An antibody Fv against a PemK/MazF family toxin

The target's only cysteine lies on a strand near the end of its chain, in a site that also takes in an acidic loop. The target is a type II toxin-antitoxin system PemK/MazF family toxin from an unclassified Tychonema, possibly one domain of it. Every structure and binding effect described here is predicted by computation, not measured.

Target: MTLNSKRGEIWLVQLDPTRGQEIQKTRPAVIISSEMLSSIPMRIIIPVAKWQPKFQNRPFMIPIQRTEENGLDTDSVGNILQIRSVASERFVKCLG

Starting Fv: VH: EVQLVESGGGLIQPGGSLRLSCAASGLTVSSVEMSWVRQAPGKGLEWVSVIYSRGRIFYADSVKGRFTISRDNSKNTLYLQMNSLRAEDTAVYYCARLRPENDSWGQGTLVTVSS VL: DIQMTQSPSSLSASVGDRVTITCQASQDIDKYLNWYQQKPGKAPKLLIYDASSLYTGVPSRFSGSGSGTDFTFTISSLQPEDIATYYCQQNLTNPTTFGQGTRLEIK

The two are predicted to dock like this:
């Protein structure tokens, strides 16, 4: 099912298969590319992880607070080292 | 505390239309994702539709094209417009906020589609 | 769509018994699985989310475990008020889907 994800939304994204230190499984991710830039069904995403104290001083871990609107369960971080271009078929559920 | 109260259920003939309402208090319907979930008599639960705070909408395939979810923010009320009703749409319809931090359900309103 | 299959469809147990209900997903859903309790004439209530996390206010006799495709819901010591139908729900994809339910009765 193609769900037509849009920039600024948070979705569960199927990230597998992966290699090395790439974030695996299905994870929340923020869509940072505009749906208006191309007819190609691809999006650029930043994977989202739950906040942990060990992330506090990592410059590539950008804080994302939980809100009722964005659909995150808890305060989180965006991992910009894991920015990835993904096919739209990887998007499985809109969170917000 | 969150309260969700459904209304508008009743008996309708196949092909008919009905609009369900869900009056909310203790949450703002425009600020959270809101869903409709139905349960046929003696059967399990089936998700029907969701509207997100930003207005994105998804439907189950079984109702797509026939049902329309909407909201009136000034009345803090969620709606489900049901058109072209079929016997298999007979169910108790719940409005719900399906979130682990605040899972809330109404008590449901019965829709019966029968000749 | 992801199909969710519960076992058993119904069971009877005595007060104080340990009760186990299983749920199998048709594909890997990681830990995106919830358990609901529904009493006759009432709306469902969330008990467990993300496979094993206890929803606020839920007694500790309720627990969940599993990941991937196989999940288990347990009541450690059955109480009379636990008579209900229990549903698992996968929350990985749109549409979210529910198991067919397990009806629990007291002997």
């Amino acid at each position: 099912m193609t769900l037509n994800s849009k920039r600024g939304e948070i979705w569960l994204v199927q990230l597998d298969p992966t290699r090395g230190q790439e974030i695996q499984k299905t994870r929340p991710a923020v869509i940072i590319s505009s749906e208006m830039l191309s007819s190609i069904p691809m999006r650029i995403i930043i994977p989202v992880a739950k906040w942990q104290p060990k992330f506090q001083n990592r410059p590539f871990m950008i804080p994302i607070q939980r809100t009722e609107e964005n659909g995150l369960d808890t305060d989180s971080v965006g991992n910009i080292l894991q920015i990835r271009s993904v096919a739209s078929e990887r998007f499985v559920k809109c969170l917000g | 505390e969150v309260q969700l109260v459904e209304s508008g259920g009743g008996l309708i003939q196949p092909g008919g239309s009905l609009r369900l309402s869900c009056a909310a208090s203790g949450l703002t319907v425009s600020s959270v994702e809101m869903s409709w979930v139905r349960q046929a008599p003696g059967k399990g639960l089936e998700w029907v539709s969701v509207i997100y705070s930003r207005g994105r909408i998804f439907y189950a395939d079984s109702v797509k094209g026939r049902f329309t979810i909407s909201r009136d923010n000034s009345k803090n009320t969620l709606y489900l417009q049901m058109n072209s009703l079929r016997a298999e749409d007979t169910a108790v319809y719940y409005c719900a906020r399906l979130r682990p931090e605040n899972d809330s359900w109404g008590q449901g309103t019965l829709v019966t589609v029968s000749s | 769509d992801i199909q969710m299959t519960q076992s058993p469809s119904s069971l009877s147990a005595s007060v104080g018994d340990r009760v186990t209900i299983t749920c199998q997903a048709s594909q890997d859903i990681d830990k995106y699985l919830n358990w609901y309790q529904q009493k006759p004439g009432k709306a469902p209530k969330l008990l467990i989310y993300d496979a094993s996390s206890l929803y606020t206010g839920v007694p500790s006799r309720f627990s969940g475990s599993g990941s991937g495709t196989d999940f288990t819901f347990t009541i450690s010591s059955l109480q009379p008020e636990d008579i209900a139908t229990y549903y698992c729900q996968q929350n990985l994809t749109n549409p979210t889907t529910f198991g067919q339910g397990t009806r629990l009765e007291i002997k």

H: and L: mark the binder's heavy and light chains, each numbered sequentially, and unprefixed residues are the target's. Each candidate is built from and compared with the current lead, initially the starting Fv.

1. L:L92K is predicted to reduce affinity. The leucine in CDR-L3 rests against T26 and V92, and the lysine variant has no reliable pose. A charge may be unwelcome on this largely nonpolar patch. The starting design stays.

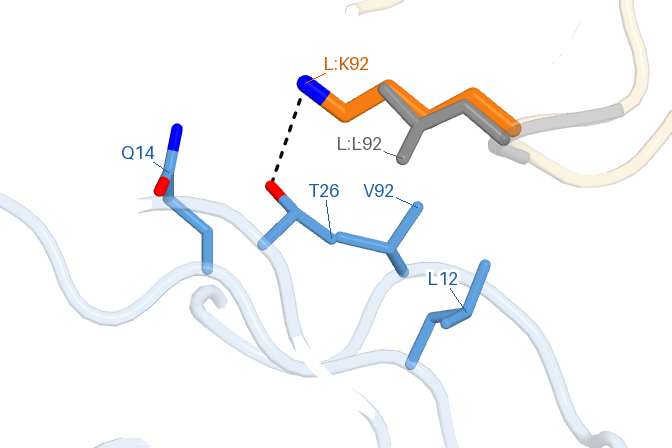
L:L92K with L12, Q14, T26 and V92, showing the old side chain in gray, the new in orange and target residues in blue. Here and below, any dashes link polar atoms that lie close in one sampled model; the discussion ignores those that don't recur across predictions.

2. Variant H:S31R/H:Y52H/L:L92V is modelled as an improved binder and becomes the current lead. In CDR-H1, arginine turns a glancing contact into salt bridges with E68 and E69. In CDR-H2, histidine keeps the packing on C94 and L95 but gives up G96 and a hydrogen bond to the C94 backbone. The valine only brushes the target, while L:D30 gains a hydrogen bond to the T26 backbone. Charge pairing is a plausible cause, though no substitution is isolated.

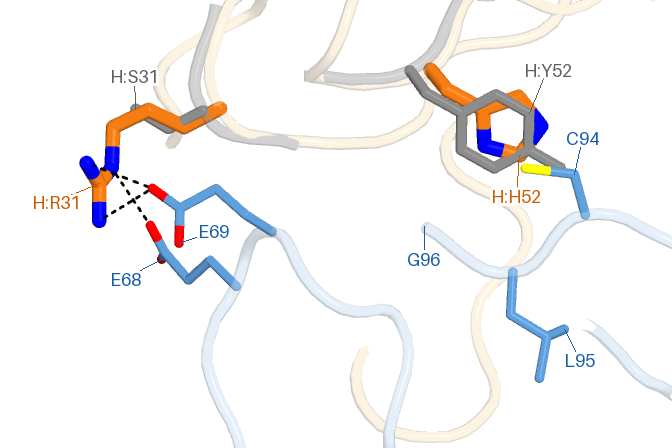
H:Y52H and H:S31R with E68, E69, C94, L95 and G96.

3. For H:P100N/H:E101K, the computed call is improved binding, and both are carried forward. These CDR-H3 positions previously made little contact. Now both pack on D73, the asparagine hydrogen-bonds to it, and H:R99 gains contacts along R66 to E68. Adding a donor and removing a negative charge should both suit an aspartate, so the credit cannot be divided.

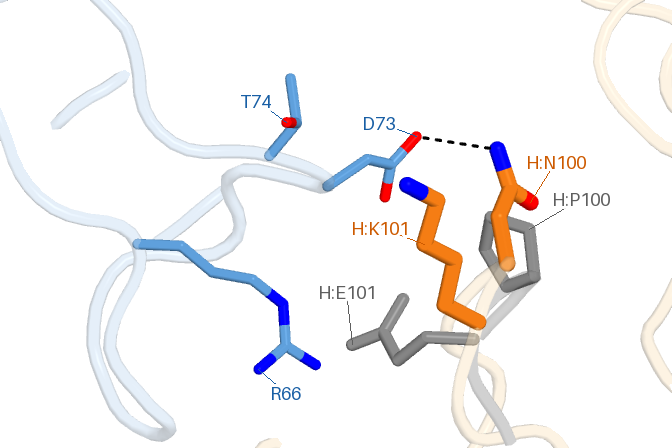
H:E101K and H:P100N with R66, D73 and T74.

4. The predicted outcome for H:R54Y/L:N91T/L:V92F is a large loss, and the lead stands. In the lead, H:R54 hydrogen-bonds to the G8 backbone and L:N91 to K93. The candidate cannot be placed with confidence, so the responsible substitution is unknown.

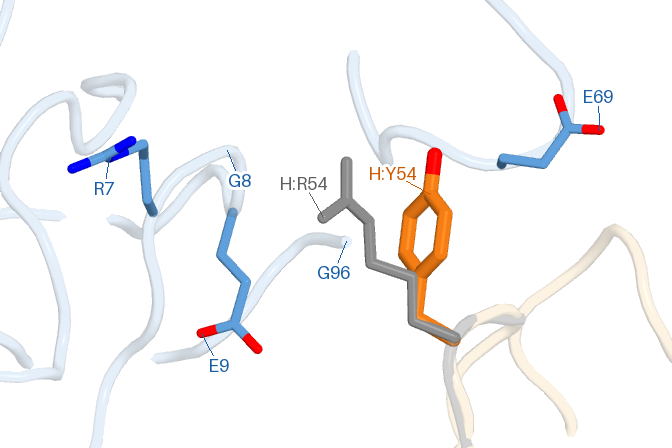
H:R54Y laid onto the lead's pose, with R7, G8, E9, E69 and G96.

5. With H:N100T/L:V92F in place, the binder is expected to underperform the current lead, and both are dropped. Threonine keeps a hydrogen bond to D73 but not the packing, while phenylalanine settles against T26 and V92. H:R31 and H:R99 lose contacts with E68, so a looser hold on the acidic loop may outweigh the new packing.

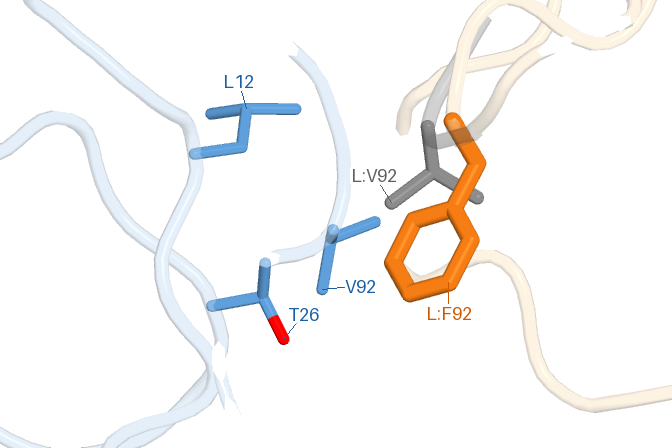
L:V92F with L12, T26 and V92.

6. L:N91D is predicted to reduce affinity sharply and is set aside. The asparagine hydrogen-bonds to K93, and aspartate might seem a natural partner for a lysine. Yet no trustworthy pose emerges, and the contacts offer no explanation.

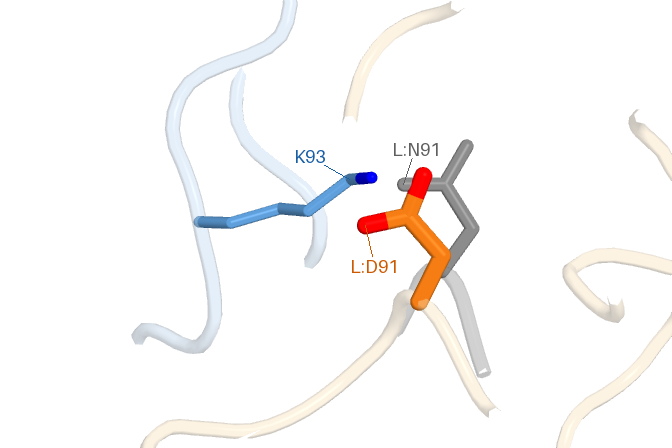
L:N91D with K93.

7. Variant H:K101N is modelled as roughly equivalent to the lead, which is retained. Packing on D73 gives way to a hydrogen bond with its backbone, while H:R99 and H:N102 lose contacts with R66. A positive charge here therefore seems dispensable.

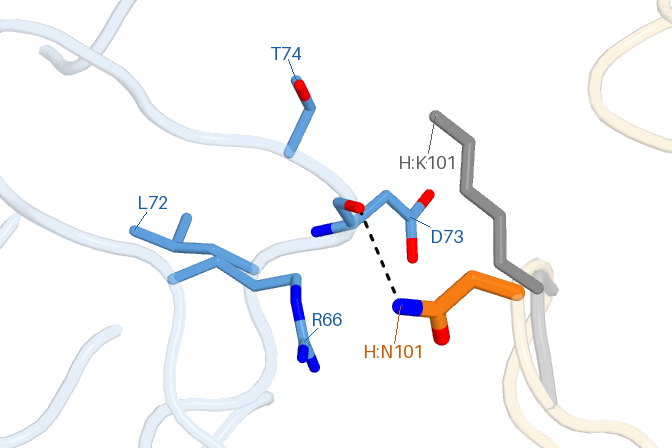
H:K101N with R66, L72, D73 and T74.

8. For H:R54H, the computed call is essentially unchanged binding, so arginine stays. Histidine trades the hydrogen bond to the G8 backbone for one to the G96 backbone, and packs on E9 and G96. One backbone partner can apparently replace another.

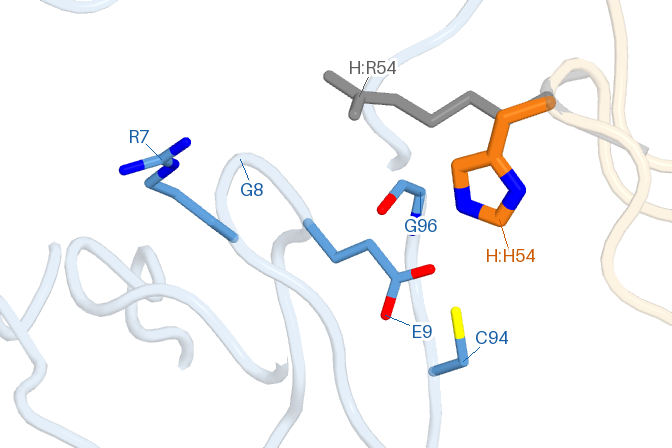
H:R54H with R7, G8, E9, C94 and G96.

9. The predicted outcome for H:R54Y/L:D30N is a large loss, with no dependable pose, and neither is kept. L:D30, in CDR-L1, contacts K25 and the T26 backbone and forms a salt bridge with R27, which neutral asparagine cannot do. Tyrosine at H:54, shared with candidate 4, may also be too bulky, but it is not tested alone.

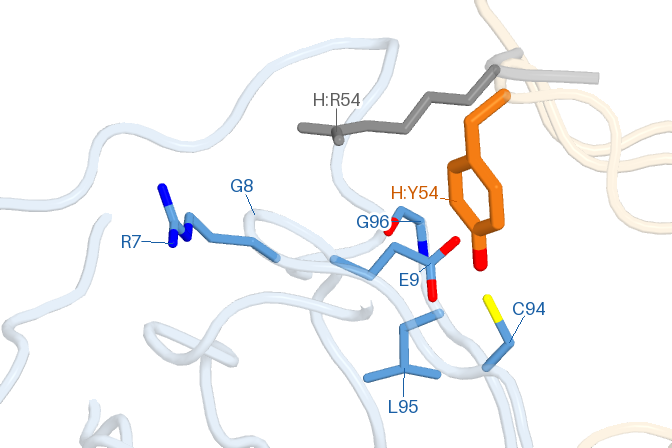
H:R54Y laid onto the lead's pose, with R7, G8, E9, C94, L95 and G96.

10. With L:V92A in place, the binder is expected to match the lead, which keeps its valine. Both side chains merely graze the target, and with alanine the neighbouring CDR-L3 residues gain contacts with V92 and K93. The valine's extra bulk seems to contribute little.

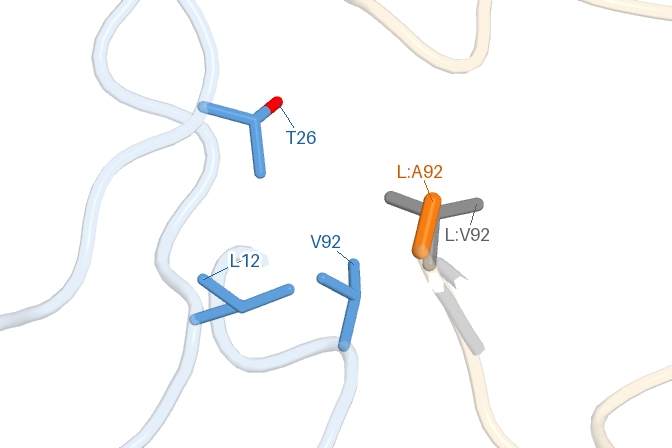
L:V92A with L12, T26 and V92.

11. L:D50M is predicted to be affinity-neutral and is not adopted. Methionine removes a negative charge in CDR-L2 close to D73 but hardly reaches that residue, and L:D30 loses its hydrogen bond to T26. The repulsion may be mild, or its relief offset.

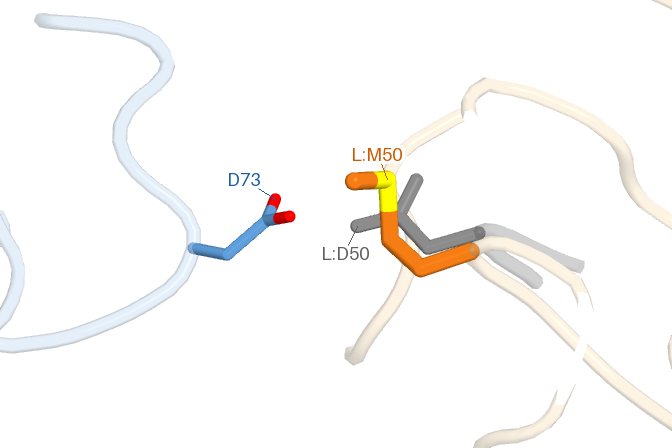
L:D50M with D73.

12. Variant H:K101R/L:N91L is modelled as a compromised binder and is discarded. Arginine makes less contact with D73 than lysine does, and leucine can hydrogen-bond to K93 only through its own backbone. H:R97 takes over the E68 salt bridge from H:R31, and H:R99 loses contacts with R66 and T67. Either substitution could be responsible.

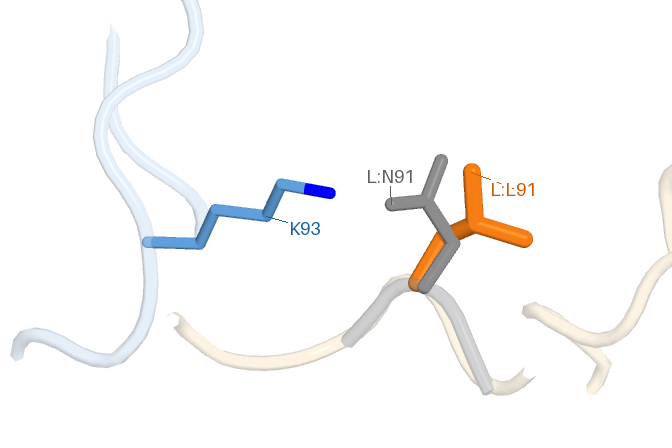
L:N91L with K93.

13. For H:R56K, the computed call is improved binding, giving a new lead. This CDR-H2 lysine preserves arginine's salt bridge with E9 and hydrogen bond to the N4 backbone, and adds packing on N4, W11 and C94. Its slimmer end probably lets the hydrocarbon stem lie closer while the charge stays paired.

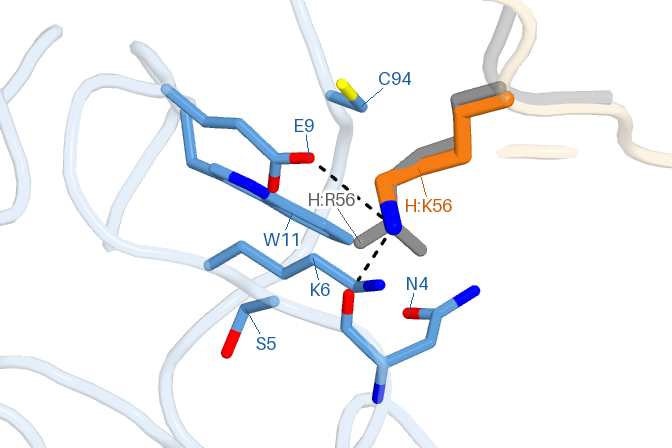
H:R56K with N4, S5, K6, E9, W11 and C94.

14. The predicted outcome for H:R99I/L:T93L is a large loss, and the lead is unchanged. H:R99 packs along the acidic loop and hydrogen-bonds to the backbones of T67, E68 and L72, whereas L:T93 scarcely meets the target. An isoleucine side chain cannot make those bonds. That is the likelier cause, though the substitutions come together and the pose is uncertain.

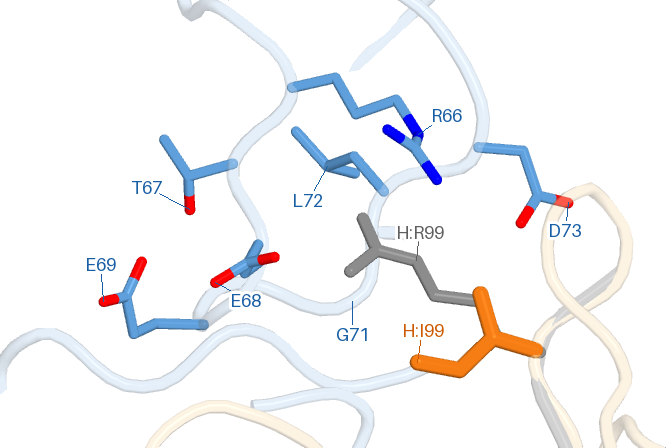
H:R99I laid onto the lead's pose, with R66, T67, E68, E69, G71, L72 and D73.

15. With H:H52M in place, the binder is expected to match the lead, so histidine remains. Methionine packs on the same C94 and L95, suggesting that covering this nonpolar surface matters more than having a ring.

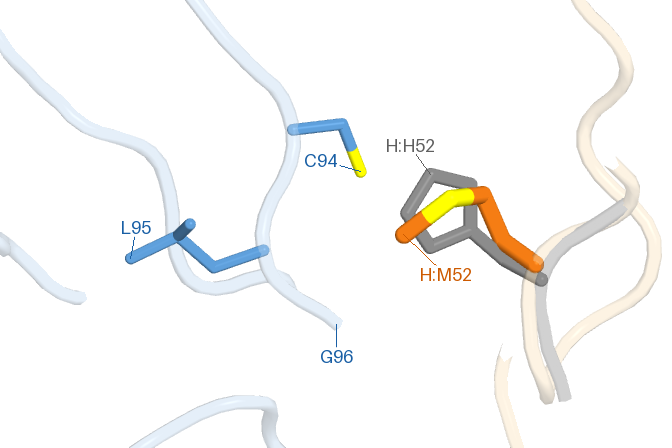
H:H52M with C94, L95 and G96.

16. L:P95S is predicted to enhance affinity and is carried forward. Neither proline nor serine makes steady contact with the target. However, adjacent L:N94 gains a backbone-to-backbone hydrogen bond with V92 and packs on K93, while H:R54 gains packing on E9. H:R99 and L:D30 lose some packing. Removing proline may let CDR-L3 align better with the target strand.

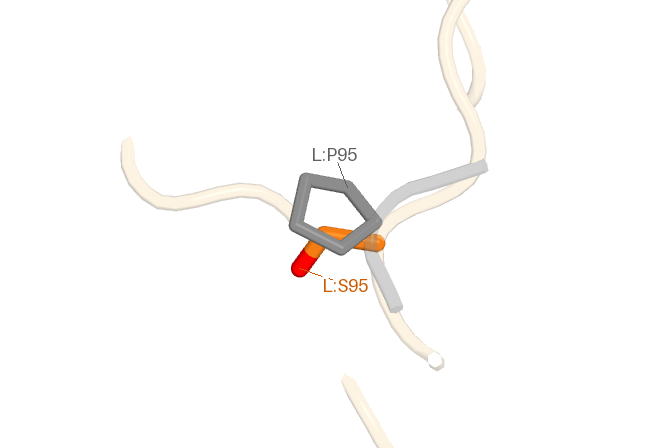
L:P95S, with no target residue near enough to draw.

17. Variant L:N91D, now built on a lead carrying H:R56K/L:P95S, is modelled as about equivalent and is not kept. The hydrogen bond to K93 becomes a salt bridge, and H:R54 loses its packing on E9. The contrast with candidate 6 suggests dependence on background, or uncertainty in the prediction.

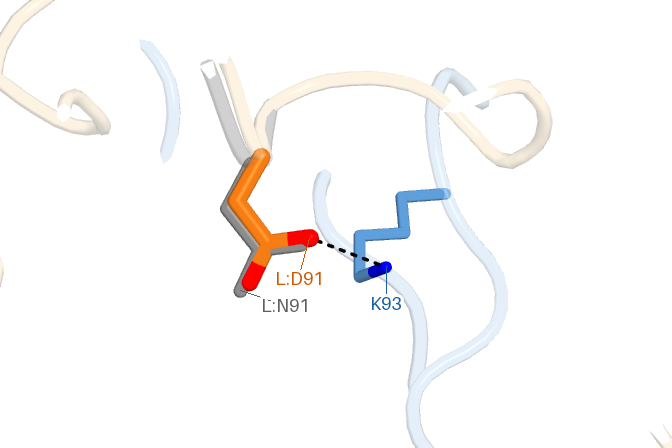
L:N91D with K93.

The best design overall is candidate 16, carrying H:S31R/H:Y52H/H:R56K/H:P100N/H:E101K/L:L92V/L:P95S. It is predicted to bind far better than the start, with a confidently modelled interface.

Final Fv: VH: EVQLVESGGGLIQPGGSLRLSCAASGLTVSRVEMSWVRQAPGKGLEWVSVIHSRGKIFYADSVKGRFTISRDNSKNTLYLQMNSLRAEDTAVYYCARLRNKNDSWGQGTLVTVSS VL: DIQMTQSPSSLSASVGDRVTITCQASQDIDKYLNWYQQKPGKAPKLLIYDASSLYTGVPSRFSGSGSGTDFTFTISSLQPEDIATYYCQQNVTNSTTFGQGTRLEIK

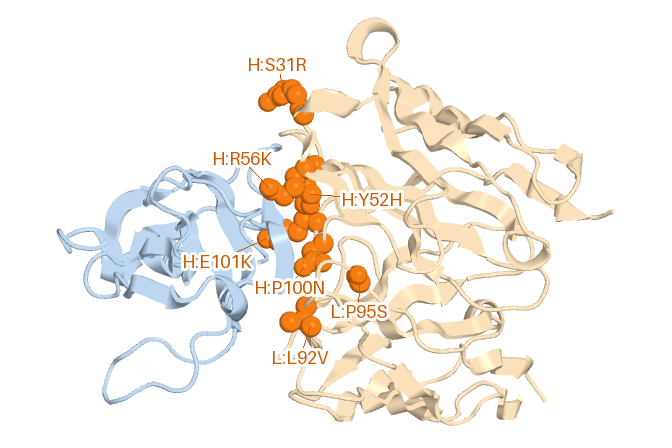
The whole final complex, with the target pale blue, the binder pale orange and side chains that differ from the start as orange spheres.

On the acidic loop, the predictions favor positive charges and hydrogen-bond donors: arginine at H:31 facing E69, arginine at H:99 along the backbone, and asparagine at H:100 on D73, with lysine or asparagine at H:101. Around C94, they favor lysine at H:56 to pair with E9 while packing on W11, histidine or methionine at H:52, and arginine or histidine at H:54. In the light chain, they favor serine over proline at L:95, apparently helping L:N94 meet the strand. The best design also keeps aspartate at L:30 against R27 and asparagine at L:91 against K93, and a small nonpolar residue suffices at L:92.

The predictions argue against lysine at L:92 and show no gain from aspartate at L:91. Tyrosine at H:54, phenylalanine at L:92, and removal of H:R99 or L:D30 also call for caution, though each is seen only alongside other substitutions.